The target is the regulatory protein Spx from Streptococcus.

Target sequence: MIDLYLSKNNHRNQLLLEFFQNYGIEVSCHSISEMTRDKLIEMMSYSSDCFEFLSPNLLRFKNRDNLRLTDFIEMILKNPELTIRLPLAVSNKRVYPNLNFEEARALLPRDTKQLIYMEQTHYLSS

Starting antibody Fv, numbered sequentially along each chain: VH: QVQLVQSGAEVKKPGASVKVSCKASGYDFTDDDLHWVRQAPGQGLEWMGYIDPKNGYTKYNEKFKGKATMTSDTSASTAYMELSSLRSDDTAVYYCARDRGLSPGYDYWGQGTTVTVSS VL: DIVMTQSPSTLSASVGDRVTITCKASQSIEILLAWYQQKPGKAPKLLISDADDLESGVPSRFSGSGSGTEFTLTISSLQPDDFATYFCQQLISDSFTFGQGTKLEIK

Here is the predicted structure of the unmutated complex.
């Protein structure tokens, strides 16, 4: 099960969903406006550096000593479409910000990834 | 609608102190950091520090530590900067400016306060 | 501290000219750069945020570009109102450093 938070780019969103559907991967799709405090805290617990899934304009807060976590979370959730790198996937206690097709392939089960590799190699070899 | 109004010009002798005010209106004063910037005559812009009005956190340019003290009064929507032990090279225009949090940049500036230090 | 270096320091140009001002950072600031215009006796005015986002009410002849360490401000067709001093500023670090300024003068 992959939790996928969609970007504003509907064409790119559809391509990602078709990719996962073609390989039978179950995806739960969300608008970023559905981001909750609890989910954001969960995502922060999965990452060694939460700024990797936050927009670069938030890096200015990384070294602010007395920034309360509650205030920071409220700031993120006020405009999450501006503060979170999208599209974003959460799977197996990992966060995949600004998801591209190479990273989407990495979310596939091992057996499926091996089949894709063998299929691509056969086309090139034949 | 967003406005920052600073206190009037000051003429001071060396060794005195001055306290410049910056009254904010048109937005929630606690939402954004308020920065102070100085400009000596004929010179460029120099960042002095900021205050986060939500919690009173301050960050100073190392050059101005011990010289400048930044405070705020949230009930009055007003930031203050006090300069101590004034010298002639503290003569400058002092601006307050709002730093827009999610799209950083100083989108509103006070009109500036001229502080002149002369014997 | 991140040093911001503008070039040129002074630029002479005529109405209608295309003008480019550059700003270099001593280390990567990603896209966290602002451009300001300042006229004598006035507070600076924000023109561009995030390297290329034109602020509301700023004429479309102004544009910004760049990322990392090298940035440009371009005025496509200089107008009389554009003669001023221009500053870049980095906003990635807690030092908020300005460039030294570029004075744009009438030729």
């Amino acid at each position: 099960m992959i939790d996928l938070y969609l970007s504003k780019n509907n064409h790119r969103n559809q391509l990602l969903l078709e990719f996962f559907q073609n390989y039978g991967i179950e995806v739960s799709c969300h608008s970023i406006s559905e981001m909750t405090r609890d989910k954001l805290i969960e995502m922060m617990s999965y990452s060694s550096d939460c700024f990797e899934f936050l927009s670069p304009n938030l890096l200015r807060f990384k070294n602010r000593d007395n920034l309360r976590l509650t205030d920071f979370i409220e700031m993120i959730l006020k405009n999450p479409e501006l503060t979170i790198r999208l599209p974003l996937a959460v799977s197996n206690k990992r966060v995949y910000p600004n998801l591209n097709f190479e990273e989407a392939r990495a979310l596939l089960p091992r057996d499926t990834k091996q089949l894709i590799y063998m299929e691509q190699t056969h086309y090139l070899s034949s | 609608q967003v406005q920052l109004v600073q206190s009037g010009a000051e003429v001071k002798k060396p060794g005195a102190s001055v306290k410049v005010s910056c009254k904010a209106s048109g937005y929630d004063f606690t939402d954004d950091d308020l920065h102070w910037v100085r400009q000596a005559p004929g010179q460029g812009l120099e960042w002095m520090g900021y205050i986060d009005p939500k919690n009173g956190y301050t960050k100073y340019n190392e050059k101005f530590k011990g010289k400048a003290t930044m405070t705020s009064d949230t009930s009055a929507s007003t930031a203050y900067m006090e300069l101590s032990s004034l010298r002639s090279d503290d003569t400058a225009v002092y601006y307050c400016a709002r730093d827009r949090g999610l799209s950083p940049g100083y989108d509103y500036w006070g009109q500036g306060t001229t502080v002149t230090v002369s014997s | 501290d991140i040093v911001m270096t503008q070039s040129p320091s002074t630029l002479s140009a005529s109405v209608g000219d295309r003008v480019t001002i550059t700003c270099k950072a001593s280390q990567s600031i990603e896209i966290l750069l602002a451009w300001y215009q300042q006229k004598p006796g006035k507070a600076p005015k924000l023109l561009i945020s995030d390297a290329d986002d034109l602020e509301s009410g700023v004429p479309s002849r102004f544009s910004g570009s760049g990322s990392g360490t090298e940035f440009t401000l371009t005025i496509s067709s200089l107008q009389p109102d554009d003669f001023a001093t221009y500053f870049c500023q980095q906003l990635i670090s807690d030092s908020f450093t300005f460039g030294q300024g570029t004075k744009l003068e009438i030729k």

All structures and binding outcomes described here are computational predictions, and none comes from an assay.

The first variant carries light-chain L32V, at a leucine that rests against target P56 and N57. The edit is predicted to stabilize binding. Valine keeps both contacts, and light-chain D50 gains a hydrogen bond to target N57, perhaps because the shorter side chain lets the two polar groups approach. L32V enters the parent sequence, the best design so far, on which each new variant is built.

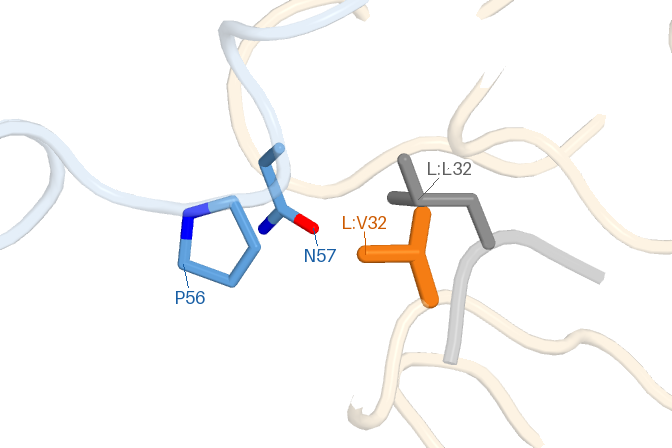
Light-chain L32V beside target P56 and N57, with the old side chain gray, the new one orange and target residues blue. Only one of the repeated predictions is pictured each time, with dashes for its possible hydrogen bonds; the description keeps to bonds found in a majority of the models.

Light-chain L91D replaces a leucine that only grazes target R60. The variant is predicted to associate about as readily as the parent sequence and is not retained. Aspartate also only grazes R60, so its charge apparently finds no salt bridge there. A salt bridge does appear between heavy-chain D31 and target K78, without evident benefit.

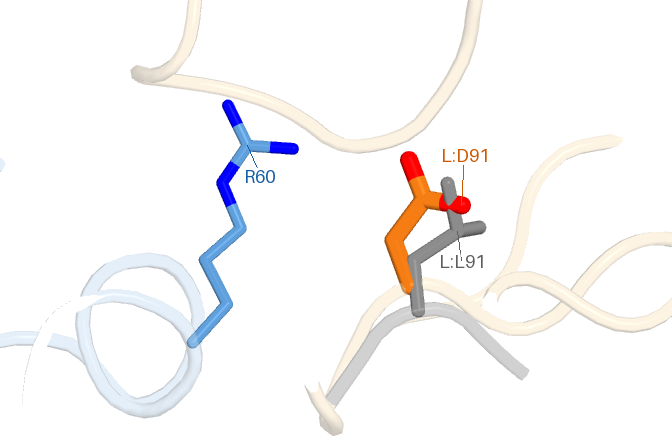
Light-chain L91D with target R60.

Heavy-chain S103Q and light-chain I31Y together alter residues in marginal contact with target N57 and P56, respectively. Given these edits, binding is expected to improve. Glutamine remains at the fringe of N57, whereas tyrosine packs against P56. Aromatic rings stack well on proline, making tyrosine the likelier contributor, although neither edit is tested alone. Both are carried forward.

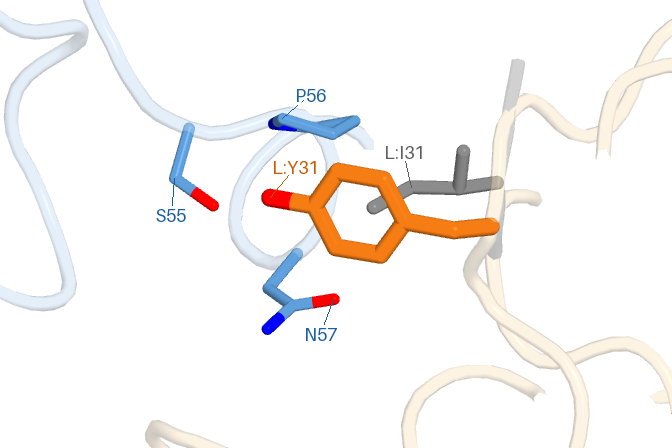
Light-chain I31Y with target S55, P56 and N57.

The next variant combines heavy-chain Y50G and D99W. The tyrosine lies against target R64 and hydrogen-bonds to it, while the aspartate forms a salt bridge with target R60. The variant shows far poorer predicted binding and is discarded. No bound arrangement can be modelled with confidence, so its contacts are unknown. Removing partners from both arginines while introducing a bulky tryptophan plausibly disrupts the interface, but the two edits cannot be weighed separately.

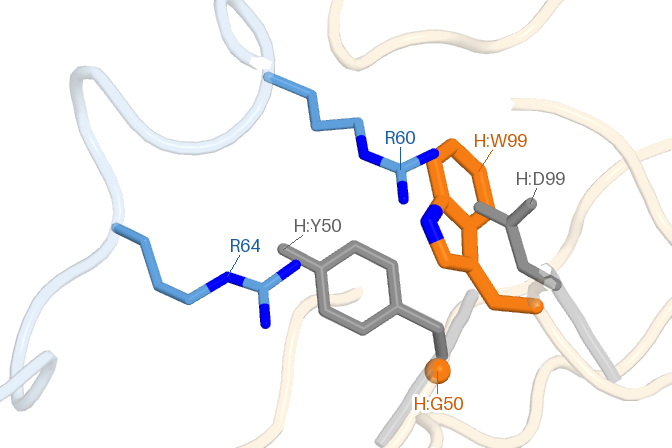
Heavy-chain D99W and Y50G laid onto the earlier design's pose, with target R60 and R64.

Heavy-chain G101L is paired with light-chain S93T. The glycine hydrogen-bonds to target R60 through its backbone, and the serine scarcely reaches the same residue. The computed effect on binding is stabilizing. Leucine keeps the backbone bond and adds packing against target F61 and M75, while heavy-chain R100 gains its own backbone bond to R60. Threonine stays peripheral. Covering nonpolar surface that glycine cannot reach is a likely explanation, though the leucine's share is not isolated. Both edits join the parent sequence.

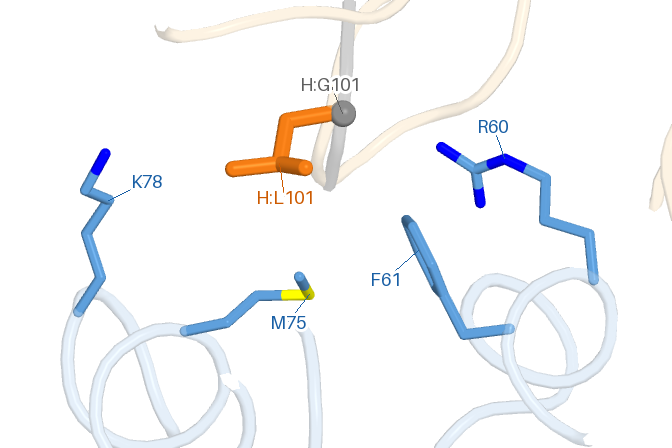
Heavy-chain G101L with target R60, F61, M75 and K78.

Light-chain F96M exchanges a ring that lies against target R60 for a flexible side chain. The variant is expected to associate about as readily as the parent sequence, which is kept. Methionine makes little contact with R60, but light-chain D94 gains a salt bridge to target R64, which may offset the lost packing.

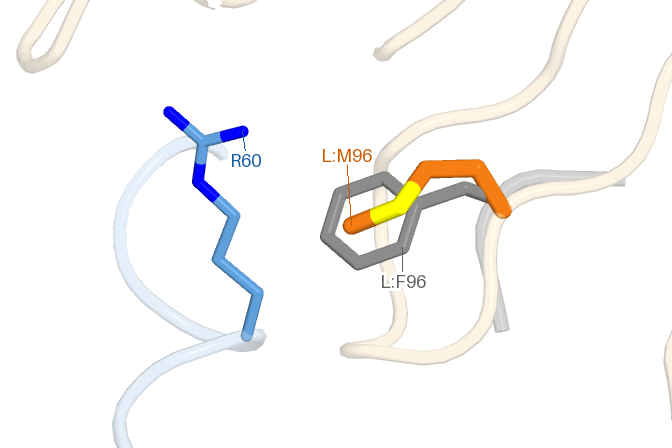
Light-chain F96M with target R60.

Light-chain F96M is next combined with heavy-chain P104A. Both original residues contact target R60, and the proline also meets target N57. With these edits, predicted binding is essentially unaltered, and neither is adopted. Alanine trades the proline's packing for a backbone hydrogen bond to N57. Methionine here packs against R60, as does light-chain D94, which again pairs with target R64. These gains may balance the loss of the heavy-chain R100 bond to R60 and of the heavy-chain L101 contact with target M75.

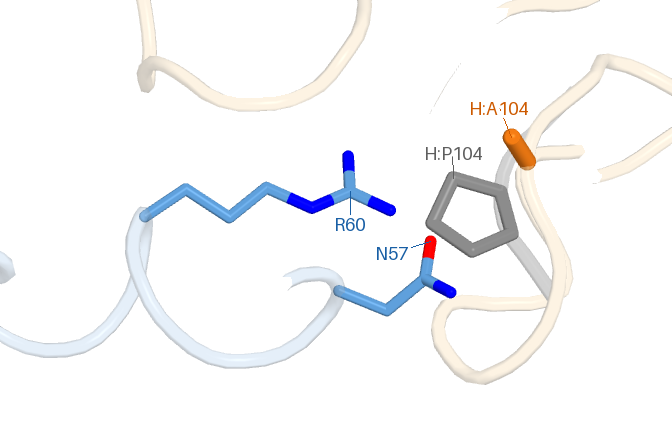
Heavy-chain P104A with target N57 and R60.

Light-chain F96I puts a branched aliphatic residue in place of the ring against target R60. The variant shows roughly unchanged computed binding and is set aside. Isoleucine has no persistent target contact, and heavy-chain L101 loses its packing against target F61. The salt bridge from light-chain D94 to target R64 reappears, again as possible compensation.

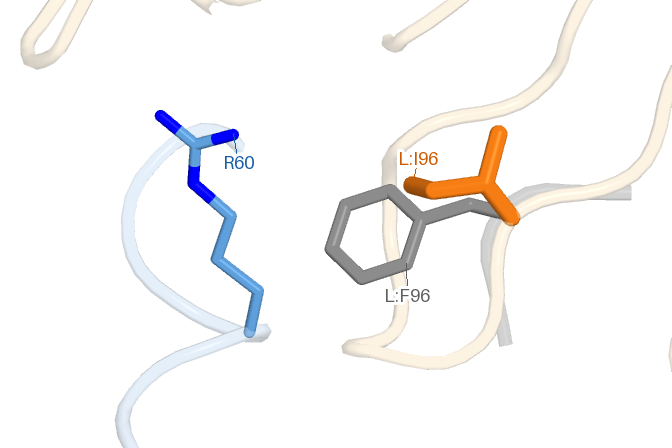
Light-chain F96I with target R60.

Light-chain L91F and F96S change the leucine that skims target R60 and the phenylalanine that presses against it. The pair is predicted to be neutral for binding and is not kept. The new phenylalanine is as peripheral as the leucine, and serine makes no lasting contact. Target R64 gains a salt bridge with light-chain D94 and loses one with heavy-chain D52. A ring at light-chain position 96 thus appears dispensable.

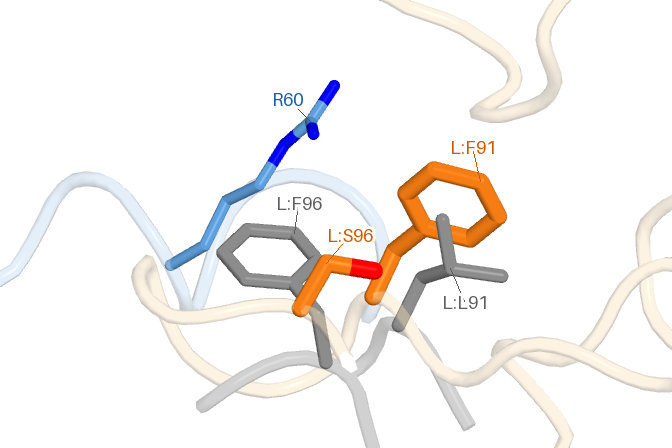
Light-chain L91F and F96S with target R60.

Heavy-chain N55S and P104A alter an asparagine at the edge of target N66 and the proline against target N57 and R60. In the model, this variant associates about as readily as the parent sequence, which stands. Serine remains marginal, and alanine bonds to N57 through its backbone. Heavy-chain R100 and L101 lose their backbone bonds to R60, and L101 leaves target M75. The contacts do not explain why these losses cost so little.

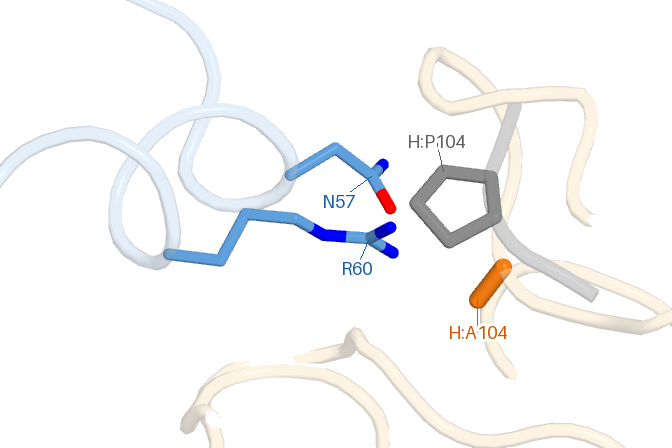
Heavy-chain P104A, from the variant with N55S, beside target N57 and R60.

Heavy-chain D33N removes the charge from an aspartate that forms a salt bridge with target R64. Given this edit, binding is expected to stay about the same, and the aspartate is kept. Asparagine only brushes target F61 and R64, and heavy-chain Y50 loses its hold on R64. However, heavy-chain D52 now packs against that arginine and heavy-chain N55 hydrogen-bonds to it, suggesting that it can settle among alternative partners.

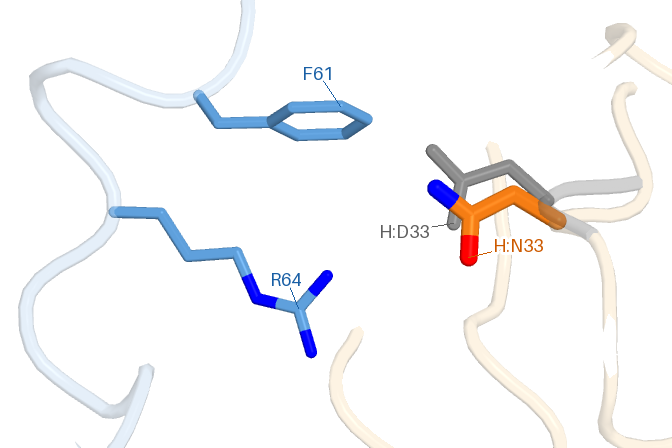
Heavy-chain D33N with target F61 and R64.

Heavy-chain P104A alone removes the proline ring from target N57 and R60. The variant shows essentially unchanged predicted binding and is not carried forward. Alanine again makes a backbone bond to N57. Heavy-chain R100 and L101 lose their backbone bonds to R60, and L101 packs against R60 instead of target M75. The loop seems able to accommodate a small residue by rearranging its contacts.

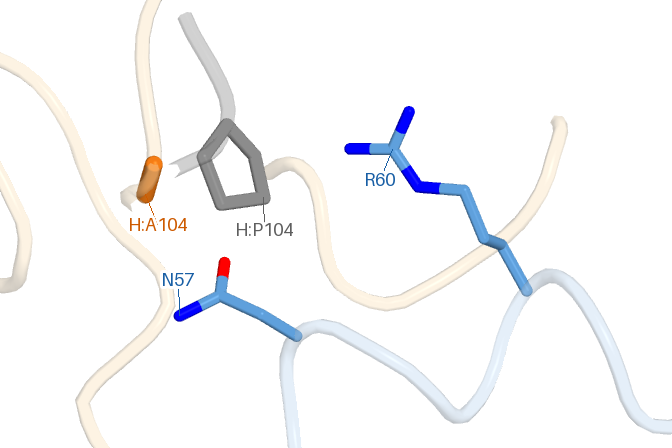
Heavy-chain P104A as a single edit, with target N57 and R60.

Heavy-chain L101I is combined with light-chain L91F. The heavy-chain leucine covers target F61 and M75 and bonds to target R60 through its backbone, while the light-chain leucine hardly meets R60. The pair is predicted to destabilize binding and is rejected. Isoleucine retains only the F61 contact, and phenylalanine stays marginal. Heavy-chain R100 also loses its bond to R60, and heavy-chain L102 no longer packs against target T83. Isoleucine branches close to the backbone and may displace the loop, although a contribution from L91F cannot be excluded.

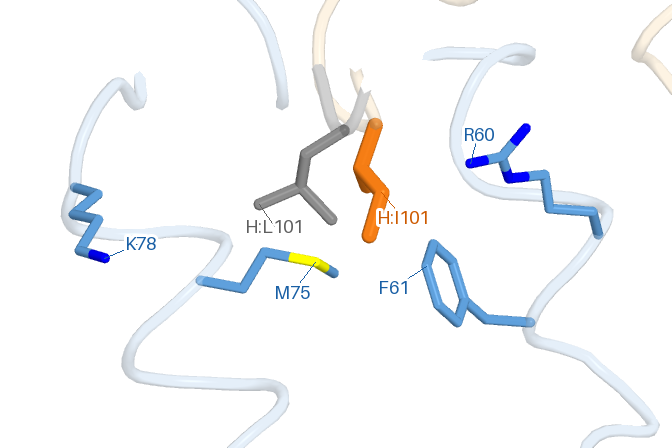
Heavy-chain L101I with target R60, F61, M75 and K78.

Heavy-chain P104Q places a longer, polar side chain where proline meets target N57 and R60. The variant is predicted to associate less readily than the parent sequence and is dropped. Glutamine packs against N57 and hydrogen-bonds to its backbone, but the R60 contact disappears, as does the backbone bond from heavy-chain L102 to N57. Since alanine gives up R60 without penalty, the likelier cause is that the larger glutamine disturbs the loop's fit around N57.

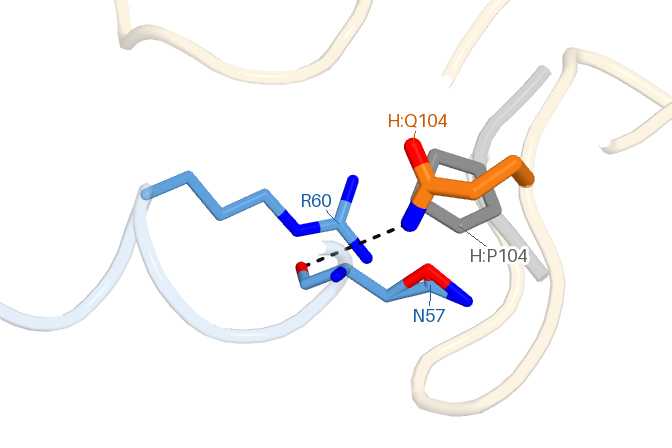
Heavy-chain P104Q with target N57 and R60.

Heavy-chain R100M and L101I change two residues whose backbones bond to target R60, with the leucine also contacting target F61 and M75. With both edits, binding is expected to diminish, and neither is retained. The backbone bonds and the F61 contact survive, but M75 packing is lost, along with the contact between heavy-chain L102 and target T83. Both variants containing L101I share these two losses, which implicates isoleucine without isolating it. Because the P104A variants tolerate losing M75, the change at T83 may matter more.

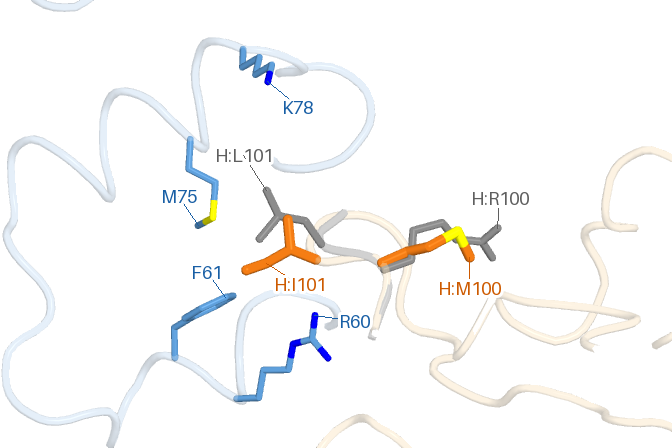
Heavy-chain R100M and L101I with target R60, F61, M75 and K78.

The best design overall carries heavy-chain G101L and S103Q with light-chain I31Y, L32V and S93T. Its predicted binding is far better than that of the starting antibody, and its interface is modelled with moderate confidence.

Final sequence: VH: QVQLVQSGAEVKKPGASVKVSCKASGYDFTDDDLHWVRQAPGQGLEWMGYIDPKNGYTKYNEKFKGKATMTSDTSASTAYMELSSLRSDDTAVYYCARDRLLQPGYDYWGQGTTVTVSS VL: DIVMTQSPSTLSASVGDRVTITCKASQSIEYVLAWYQQKPGKAPKLLISDADDLESGVPSRFSGSGSGTEFTLTISSLQPDDFATYFCQQLITDSFTFGQGTKLEIK

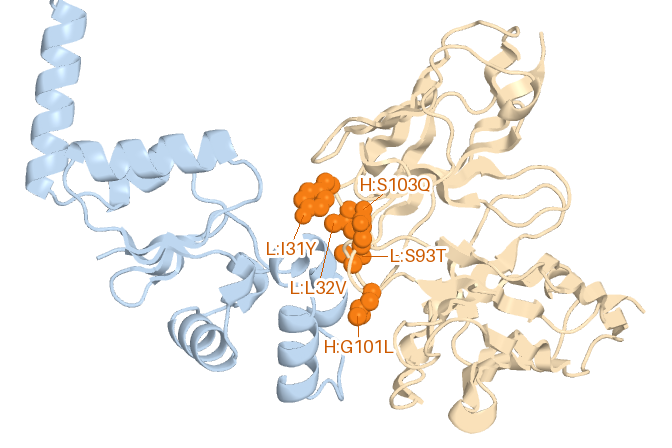
The final complex, with the target pale blue, the antibody pale orange and side chains that differ from the start as orange spheres.

The predictions favor a binder that surrounds target R60 and R64 with acidic and aromatic side chains. Heavy-chain D99 pairs with R60, while heavy-chain D33, D52, Y50 and Y57 enclose R64. Nonpolar packing complements these contacts, with heavy-chain L101 against target F61 and M75, heavy-chain L102 against target L82 and T83, and light-chain I92 against target L59. Around target P56, the favored arrangement is a compact valine at light-chain position 32 and a tyrosine at 31, which also hydrogen-bonds to target S55. Nearby, light-chain D50 and E30 provide acidic partners for target N57 and R85, respectively.

The substitutions tried at light-chain positions 91 and 96 bring no predicted gain, and the charge at heavy-chain position 33 appears dispensable. Heavy-chain position 104 suits a compact proline or alanine. The predictions argue against glutamine there, against the combinations that put isoleucine at heavy-chain position 101, and most strongly against replacing heavy-chain Y50 and D99 together with glycine and tryptophan.